Designing a minibinder against a Paenibacillus PilZ domain-containing protein

A lone tryptophan sits in a loop beside the site of interest on this PilZ domain-containing protein from Paenibacillus. The site itself combines aliphatic side chains on strands with loops of mixed hydrophobic and polar character.

Target sequence: MLQERQHQITVSIRVMKIGELNIHGKSHSVTPLELLPSGLVFLCPWEIPIHTNVILGYEIDDNVDHILLSGRIESRGLFYGRQLYHTEFYTDGDKKTRIVGMLNRMMFGHNDSNKISLYN

Starting minibinder, 69 residues: NSKLSKKEKEKEKEEQRKAKKKVVADFEKMTGLDYDDMANRALKGEKTKDPKVKKAMESAKLIRQVYNN

Co-folded model of the target and the binder:
Amino acid sequence: MLQERQHQITVSIRVMKIGELNIHGKSHSVTPLELLPSGLVFLCPWEIPIHTNVILGYEIDDNVDHILLSGRIESRGLFYGRQLYHTEFYTDGDKKTRIVGMLNRMMFGHNDSNKISLYN
Amino acid sequence: NSKLSKKEKEKEKEEQRKAKKKVVADFEKMTGLDYDDMANRALKGEKTKDPKVKKAMESAKLIRQVYNN
């Protein structure tokens, strides 16, 4: 979905907090399927703990911007036998704007940089 | 090459071991409860009416899930 027509993004996750405890968990590269200003859908083989007290950290990079976000997992399911996660970001106005910028680059930011030559 | 990869794996494992030890220490300082006891009781499905113990058991179980693959 995100990989066919757009700038490639890389997404990694880690557990950042459990309640008031800072966890400094290991970073895991994941397969993003859908990115919105409000959240992310991704595939991950790791069975990530789902709990209201678990806060995840996300690193999303598209070679133009590098966004650090936090959020939580809303649900886990299956997608052709692979674990699929739906997440919600904890974002403010600045981070939402940066995600929108990233989405625009993925969908519309391909510069039509080839000028039409009148004599080609 | 495999020697360098082995060294990098050992460094990562050591860093995770240190991170877990710090989290466990912080847990025990914050709660006043033993991490292993809370984790084991939570994994056995033990119920409690004490809200402090209930939260501690939930947290200990989650810590274990994060650091155990």
């Amino acid at each position: 979905m995100l990989q066919e027509r757009q700038h490639q993004i890389t997404v990694s996750i880690r557990v950042m907090k459990i309640g008031e405890l800072n966890i400094h968990g290991k970073s895991h590269s994941v397969t993003p399927l859908e990115l919105l200003p409000s959240g992310l859908v991704f595939l991950c083989p790791w069975e990530i703990p789902i709990h209201t007290n678990v806060i995840l950290g996300y690193e999303i990079d598209d070679n133009v911007d590098h966004i650090l976000l936090s959020g939580r997992i809303e649900s886990r399911g299956l997608f052709y036998g692979r674990q699929l996660y739906h997440t919600e970001f904890y974002t403010d106005g600045d981070k939402k704007t940066r995600i929108v910028g990233m989405l625009n680059r993925m969908m519309f930011g391909h510069n039509d940089s080839n000028k039409i030559s009148l004599y080609n | 090459n495999s020697k360098l990869s082995k060294k990098e794996k050992e460094k990562e494992k050591e860093e995770q071991r240190k991170a877990k030890k710090k989290v466990v220490a912080d847990f025990e300082k914050m709660t006043g409860l033993d991490y292993d006891d809370m984790a084991n009781r939570a994994l056995k499905g033990e119920k409690t009416k004490d809200p402090k113990v209930k939260k501690a058991m939930e947290s200990a179980k989650l810590i274990r899930q994060v650091y155990n693959n």

All structures and binding effects here are computed, not measured.

At the start, the binder's helix 1 lies along one target loop, with Gln16 against target Lys26, Val23 against target Ile23, and Phe27 and Met30 against target Leu21. Helix 3 brings Leu62, Gln65, Val66 and Tyr67 to the adjoining surface. Each design is compared with the baseline, the best sequence up to that point.

1. With D26E+I63T, the binder is predicted to bind less tightly. Binder Asp26 only brushes target Leu21, and binder Ile63 lightly touches target Ile18, Leu21 and Ile23. A small polar threonine may suit that hydrophobic patch poorly, but the variant cannot be placed reliably, and such faint contacts explain little.

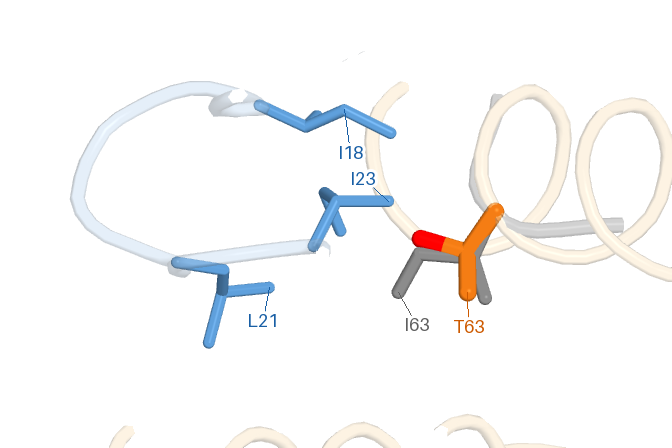
I63T laid onto the earlier pose, with the old side chain gray, the new one orange, and target Ile18, Leu21 and Ile23 blue. Each close-up shows one of several predicted models, with close polar atoms joined by dashes; only those that persist from model to model count as bonds in the text.

2. Taken together, F27K+E58S disfavors binding in the prediction. Binder Phe27 rests on target Leu21, whereas binder Glu58 hardly reaches target His51. No dependable pose emerges, but putting a charge where a ring covered a leucine seems the likelier cost.

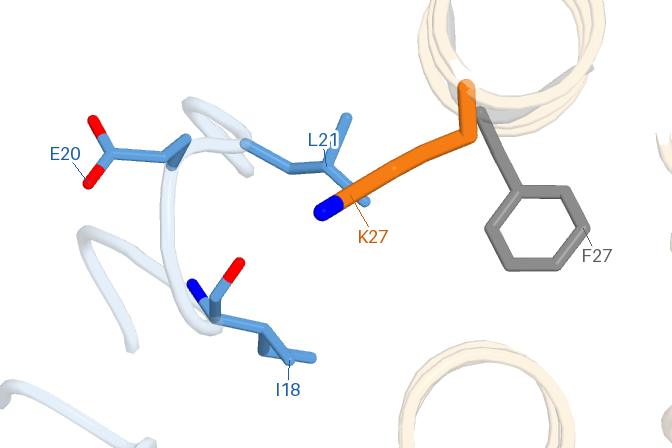
F27K laid onto the earlier pose, near target Ile18, Glu20 and Leu21.

3. The sequence containing F27D+L62T is predicted to bind far more loosely. Besides the ring on target Leu21, it gives up binder Leu62, which nestles among target Ile18, His51 and Val54. Its placement is uncertain, though shorter polar side chains plausibly remove hydrophobic support from both helices at once.

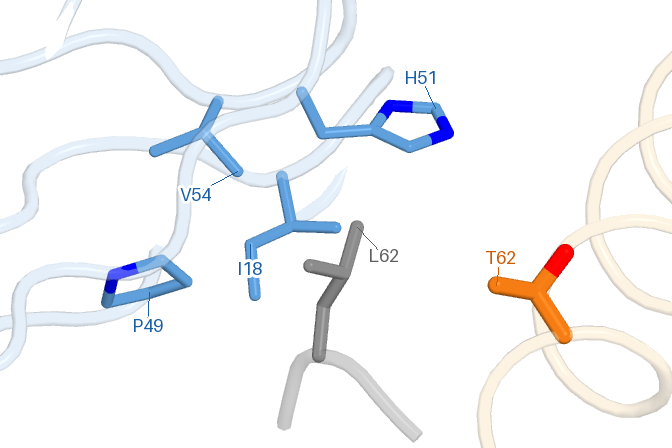
L62T laid onto the earlier pose, among target Ile18, Pro49, His51 and Val54.

4. The binder bearing A19M+V23Y is expected to stick less well than the baseline. Binder Ala19 grazes target His24, and binder Val23, one helical turn along, leans on target Ile23. Larger side chains may hold helix 1 away from this loop, although there is no trustworthy pose to show it.

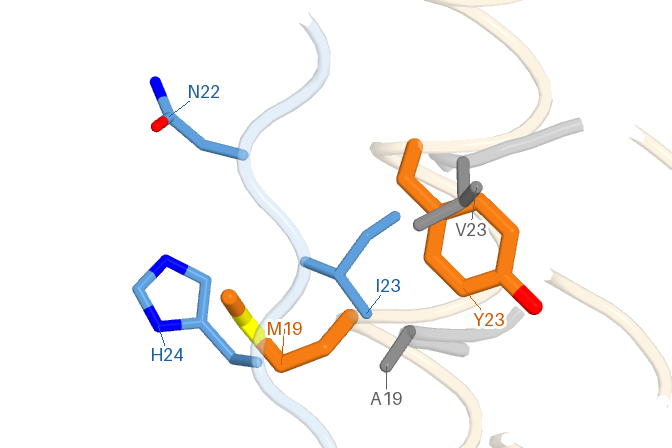
A19M+V23Y beside target Asn22, Ile23 and His24.

5. With V23T+M30I, predicted binding is far tighter, and both substitutions enter the baseline. Where valine offered only packing on target Ile23, the similarly sized binder Thr23 hydrogen-bonds to the backbone of target His24. Binder Lys22 now packs on that histidine, binder Asp26 hydrogen-bonds to it, and binder Ile63 settles on target Leu21. Binder Ile30 keeps just a glancing contact with target Leu21, which methionine had covered along with target Glu20. The gain plausibly comes from the new polar attachment to the loop, but this pair cannot apportion the credit.

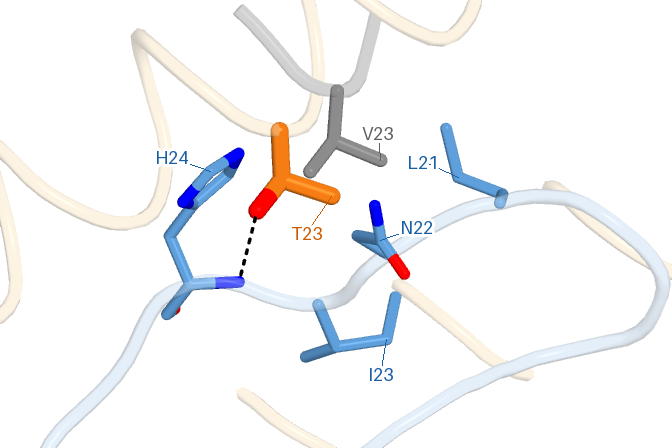
V23T beside the target loop from Leu21 to His24.

6. As a pair, E12G+T23I is computed to disfavor binding strongly, leaving no well-defined pose. Isoleucine lacks the hydroxyl that binder Thr23 offers the target His24 backbone. Glycine removes the salt bridge from binder Glu12 to target Lys26 and may also loosen helix 1, so either substitution could be responsible.

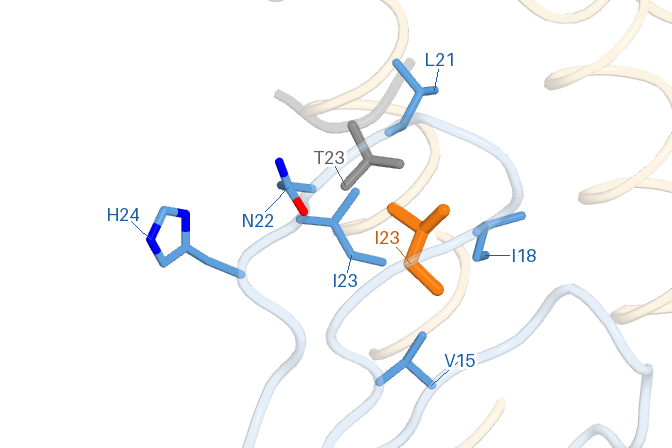
T23I with target Val15, Ile18 and the loop from Leu21 to His24.

7. The sequence containing T23V+P51K binds far more loosely in the prediction. The restored valine lies on target Ile23, and the hydrogen bonds from binder positions 23 and 26 to target His24 both disappear. Binder position 51 makes no lasting target contact as proline or lysine. That points to the threonine hydroxyl, although an indirect effect on helix 3 remains possible.

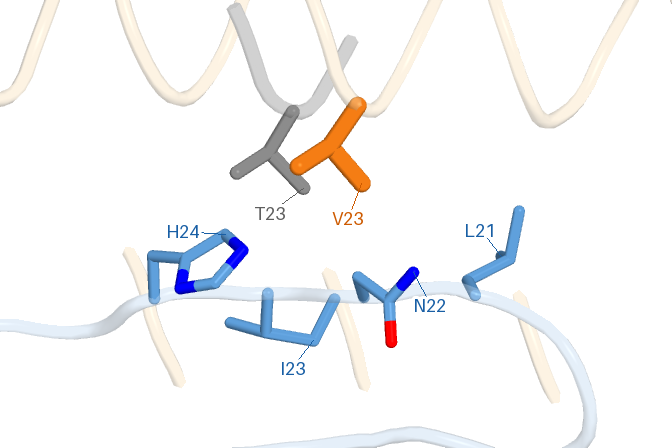
T23V beside target Leu21, Asn22, Ile23 and His24.

8. The binder bearing A19I+Y67E is predicted to stick far worse than the baseline. Binder Ile19 sits on target His24 as alanine did. Binder Tyr67, however, both covered target Ile23 and hydrogen-bonded to the target His24 backbone, and glutamate finds no steady partner. The hydrogen bonds from binder Thr23 and Asp26 also go, suggesting that the contacts around this loop depend on one another.

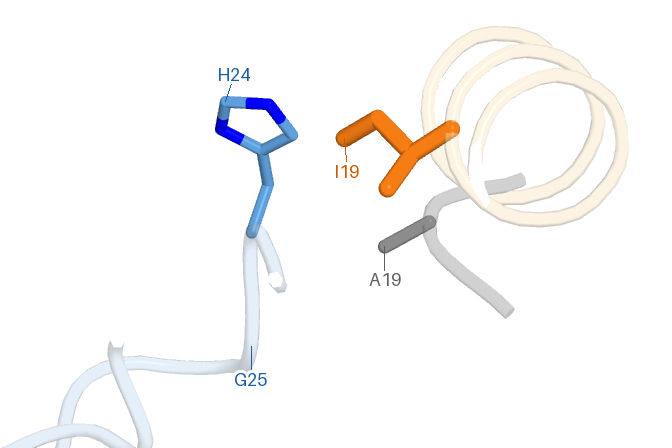
A19I next to target His24 and Gly25.

9. With V66E+Y67M, the binder is expected to bind far less tightly, and its position on the target is unresolved. Binder Val66 had packed against target Val15 and Pro49, an unwelcoming place for a carboxylate. Methionine at binder position 67 stays hydrophobic but cannot reproduce the tyrosine's hydrogen bond. Both changes may contribute.

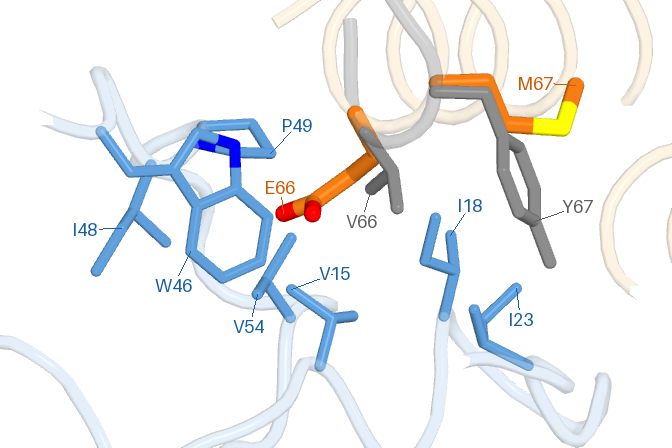
V66E+Y67M laid onto the earlier pose, with target residues including Val15, Ile23, Trp46 and Pro49.

10. In combination, Q16I+Y67F strongly disfavors predicted binding. Binder Ile16 makes fuller contact with target Lys26 than glutamine did, while binder Gln65 leaves target Pro49. Binder Phe67 keeps a ring on target Ile23 and reaches target Gly25, but loses the bond to the target His24 backbone. The added packing apparently does not make up for what is lost.

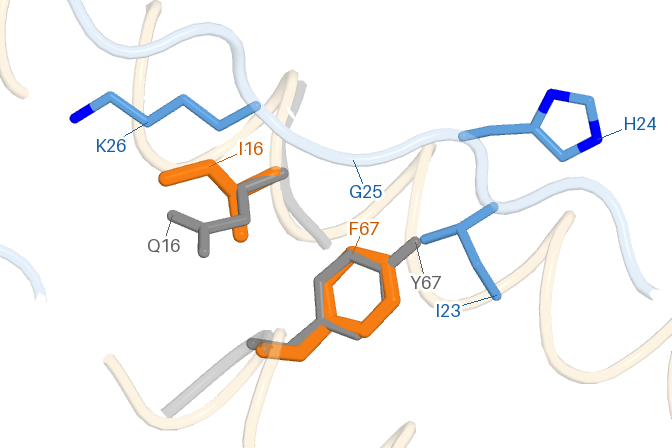
Q16I+Y67F along the target loop from Ile23 to Lys26.

11. The sequence containing E58L+Y67V is computed to bind far more loosely. Binder Leu58 finds target Pro49, binder Lys61 forms a salt bridge with target Glu47, and binder Leu62 exchanges target His51 for Val15. Yet the short binder Val67 scarcely reaches target Ile23, and target His24 loses its hydrogen bonds from binder positions 23, 26 and 67. The interface seems to shift at that loop's expense.

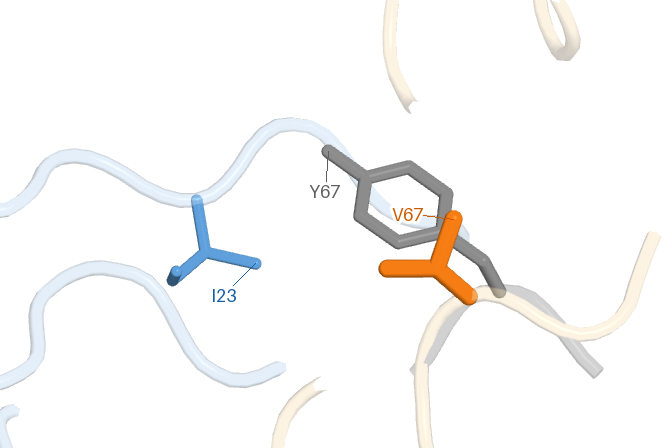
Y67V near target Ile23, with the old binder laid onto the new pose.

12. The binder bearing A19T+V66L is modelled as sticking far worse than the baseline. Binder Thr19 adds target Gly25 to its His24 contact, binder Leu66 adds target Ile23 and Trp46 to valine's partners, and binder Glu15 pairs with target Lys26. Against this, binder Tyr67 no longer packs on target Ile23. Leucine may crowd the tyrosine aside, but the contacts do not readily explain so large a decline.

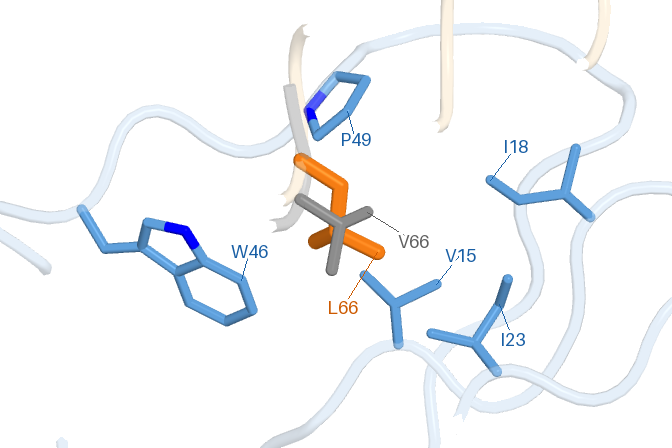
V66L among target Val15, Ile18, Ile23, Trp46 and Pro49.

13. With E12Y+Y67F, predicted binding is far weaker. Binder position 12 trades its salt bridge with target Lys26 for packing and a hydrogen bond at target His28. Binder Phe67 again lies on target Ile23 and Gly25 without bonding to the backbone. The missing hydroxyl is shared with design 10, though the lost salt bridge could matter too.

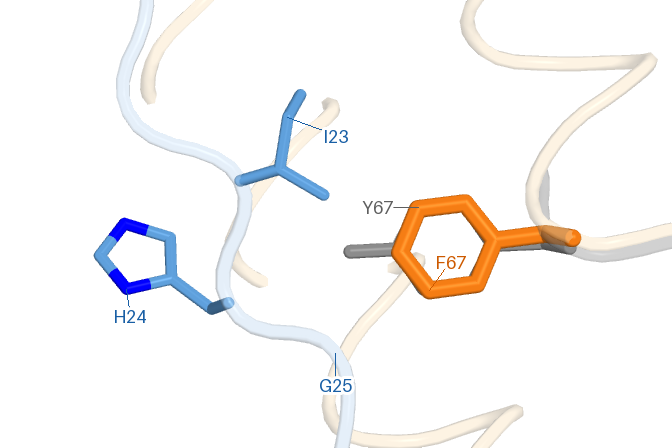
Y67F against target Ile23, His24 and Gly25.

14. Taken together, T23V+Y67F is predicted to disfavor binding strongly. These substitutions roughly preserve shape while removing the hydroxyls. Both new side chains touch target Ile23, but neither bonds to the target His24 backbone. Binder Lys22 and Asp26 also let go of that histidine, and binder Val66 leaves target Pro49. This is the cleanest indication that hydrophobic fit alone serves this loop poorly.

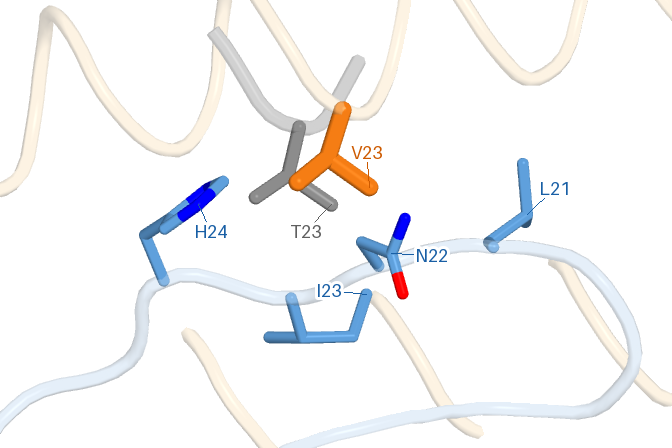
T23V facing the target loop from Leu21 to His24.

15. The sequence containing T23Y+D26Y is expected to bind far more loosely. Binder Thr23 and Asp26 both hydrogen-bond to target His24 with short side chains. Tyrosine carries its hydroxyl much farther from the helix and probably cannot match that geometry, though the variant gives no reliable pose to inspect.

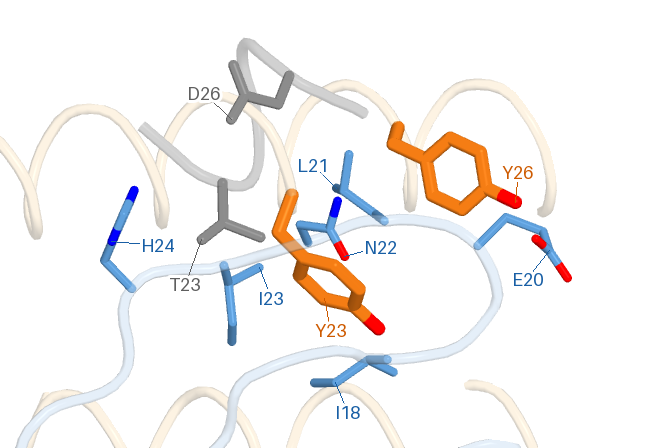
T23Y+D26Y with target Ile18 and the loop from Glu20 to His24.

16. The binder bearing D26E+V66I is predicted to stick better than the baseline, and both substitutions are carried forward. Binder Glu26 keeps the hydrogen bond to target His24 and now packs against it as well. Binder Ile66 retains target Val15 and Pro49 while reaching target Ile18 and Ile23, and binder Leu62 gains target Pro49. Isoleucine keeps valine's beta branch, which may let it fill space without disturbing binder Tyr67 as leucine seemed to. Either substitution could supply the gain. D26E also appeared in the weaker design 1, but alongside I63T and without binder Thr23.

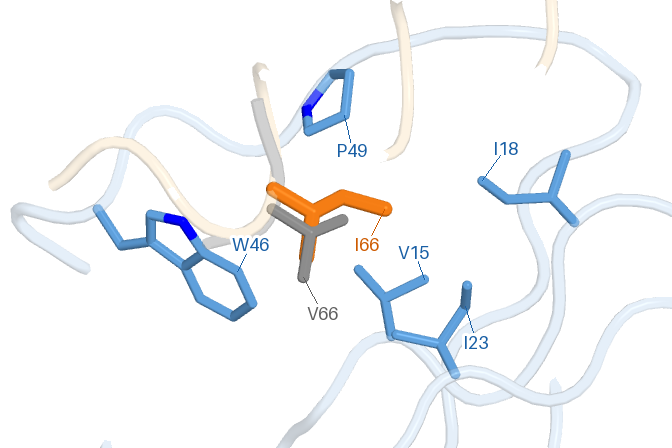
V66I among target Val15, Ile18, Ile23, Trp46 and Pro49.

17. With E26M+Y67W, the binder is computed to bind far less tightly than this new baseline. Binder Met26 abandons target His24 for Leu21. Binder Trp67 still covers target Ile23 but bonds to that residue's backbone, and binder Thr23 switches to the backbone of target Asn22. Hydrogen bonds elsewhere on the loop appear to be poor replacements for those to target His24.

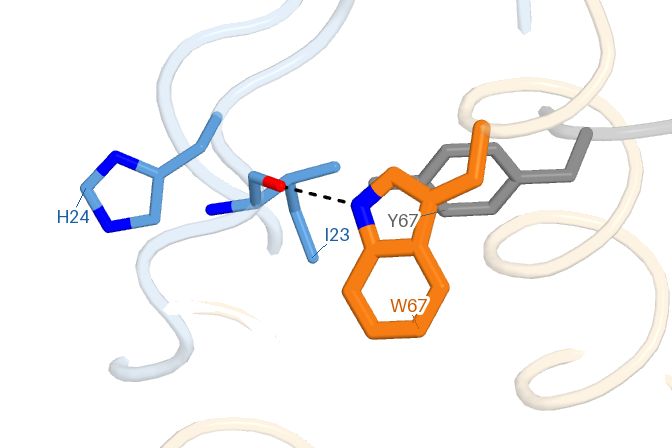
Y67W beside target Ile23 and His24.

18. As a pair, A19H+I63L disfavors modelled binding. Binder His19 extends from target His24 to Gly25, binder Leu63 adds target Ile18 to its Leu21 contact, and binder Asn69 bonds to the target Glu47 backbone. However, binder Ile66 and Tyr67 both lose their packing on target Ile23, which may outweigh those additions.

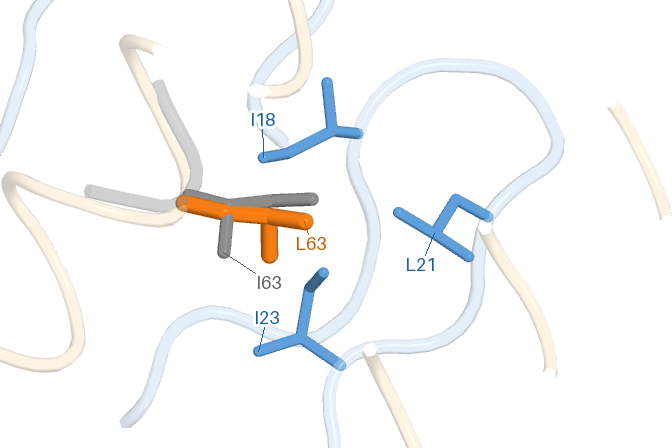
I63L near target Ile18, Leu21 and Ile23.

19. The sequence containing F27Y+L62P is predicted to bind far more loosely. Binder Tyr27 stays on target Leu21 as phenylalanine did. Binder Pro62 keeps target Ile18 and Pro49 but gives up target His51 and Val54. Proline may also distort helix 3, which would fit binder Ile66 leaving target Ile18 and Ile23, and binder Tyr67 losing its packing on the latter.

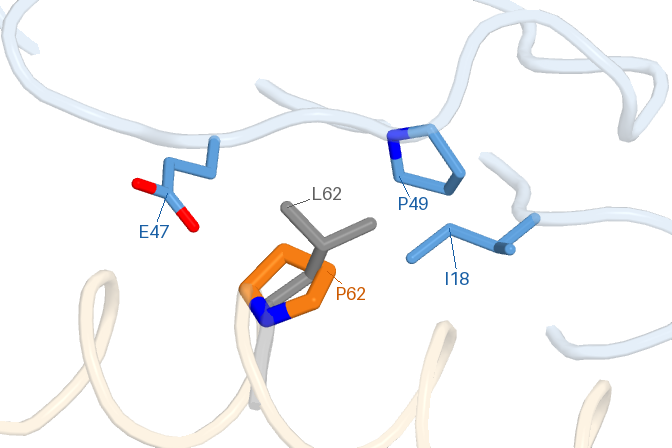
L62P near target Ile18, Glu47 and Pro49, with the old binder laid onto the new pose.

The best overall is design 16, which carries V23T+D26E+M30I+V66I. It is predicted to bind far better than the starting sequence, with a confidently modelled interface.

Final sequence: NSKLSKKEKEKEKEEQRKAKKKTVAEFEKITGLDYDDMANRALKGEKTKDPKVKKAMESAKLIRQIYNN

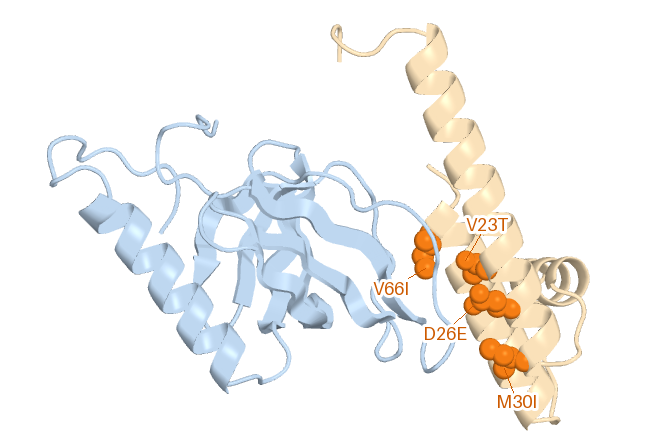
The whole final complex, with the target pale blue, the binder pale orange, and side chains that differ from the start as orange spheres.

The predictions favor a binder that hydrogen-bonds to target His24 while covering the hydrophobic surface beside it. That means a compact threonine at binder position 23 and a tyrosine at 67, both bonding to the histidine's backbone, with the tyrosine ring on target Ile23. An acidic residue at binder position 26, glutamate in the best design, engages the same histidine, and binder Ala19 and Lys22 pack against it.

For the hydrophobic surface, the favored arrangement puts binder Phe27, Ile30 and Ile63 on target Leu21, and binder Leu62 among target Ile18, Pro49, His51 and Val54. A beta-branched isoleucine at binder position 66 spans target Val15, Ile18, Ile23 and Pro49. At the edges, binder Glu15 pairs with target Lys26, and binder Asn69 rests on target Trp46.

Because substitutions came in pairs, these individual preferences are inferences. Within that limit, the predictions argue against removing the hydroxyls at binder positions 23 and 67, adding bulk at 19 or 23, putting polar or charged groups at 27, 62, 63 or 66, and placing proline at 62. They also disfavor extra contacts that come at the cost of the hold on target Ile23 and His24.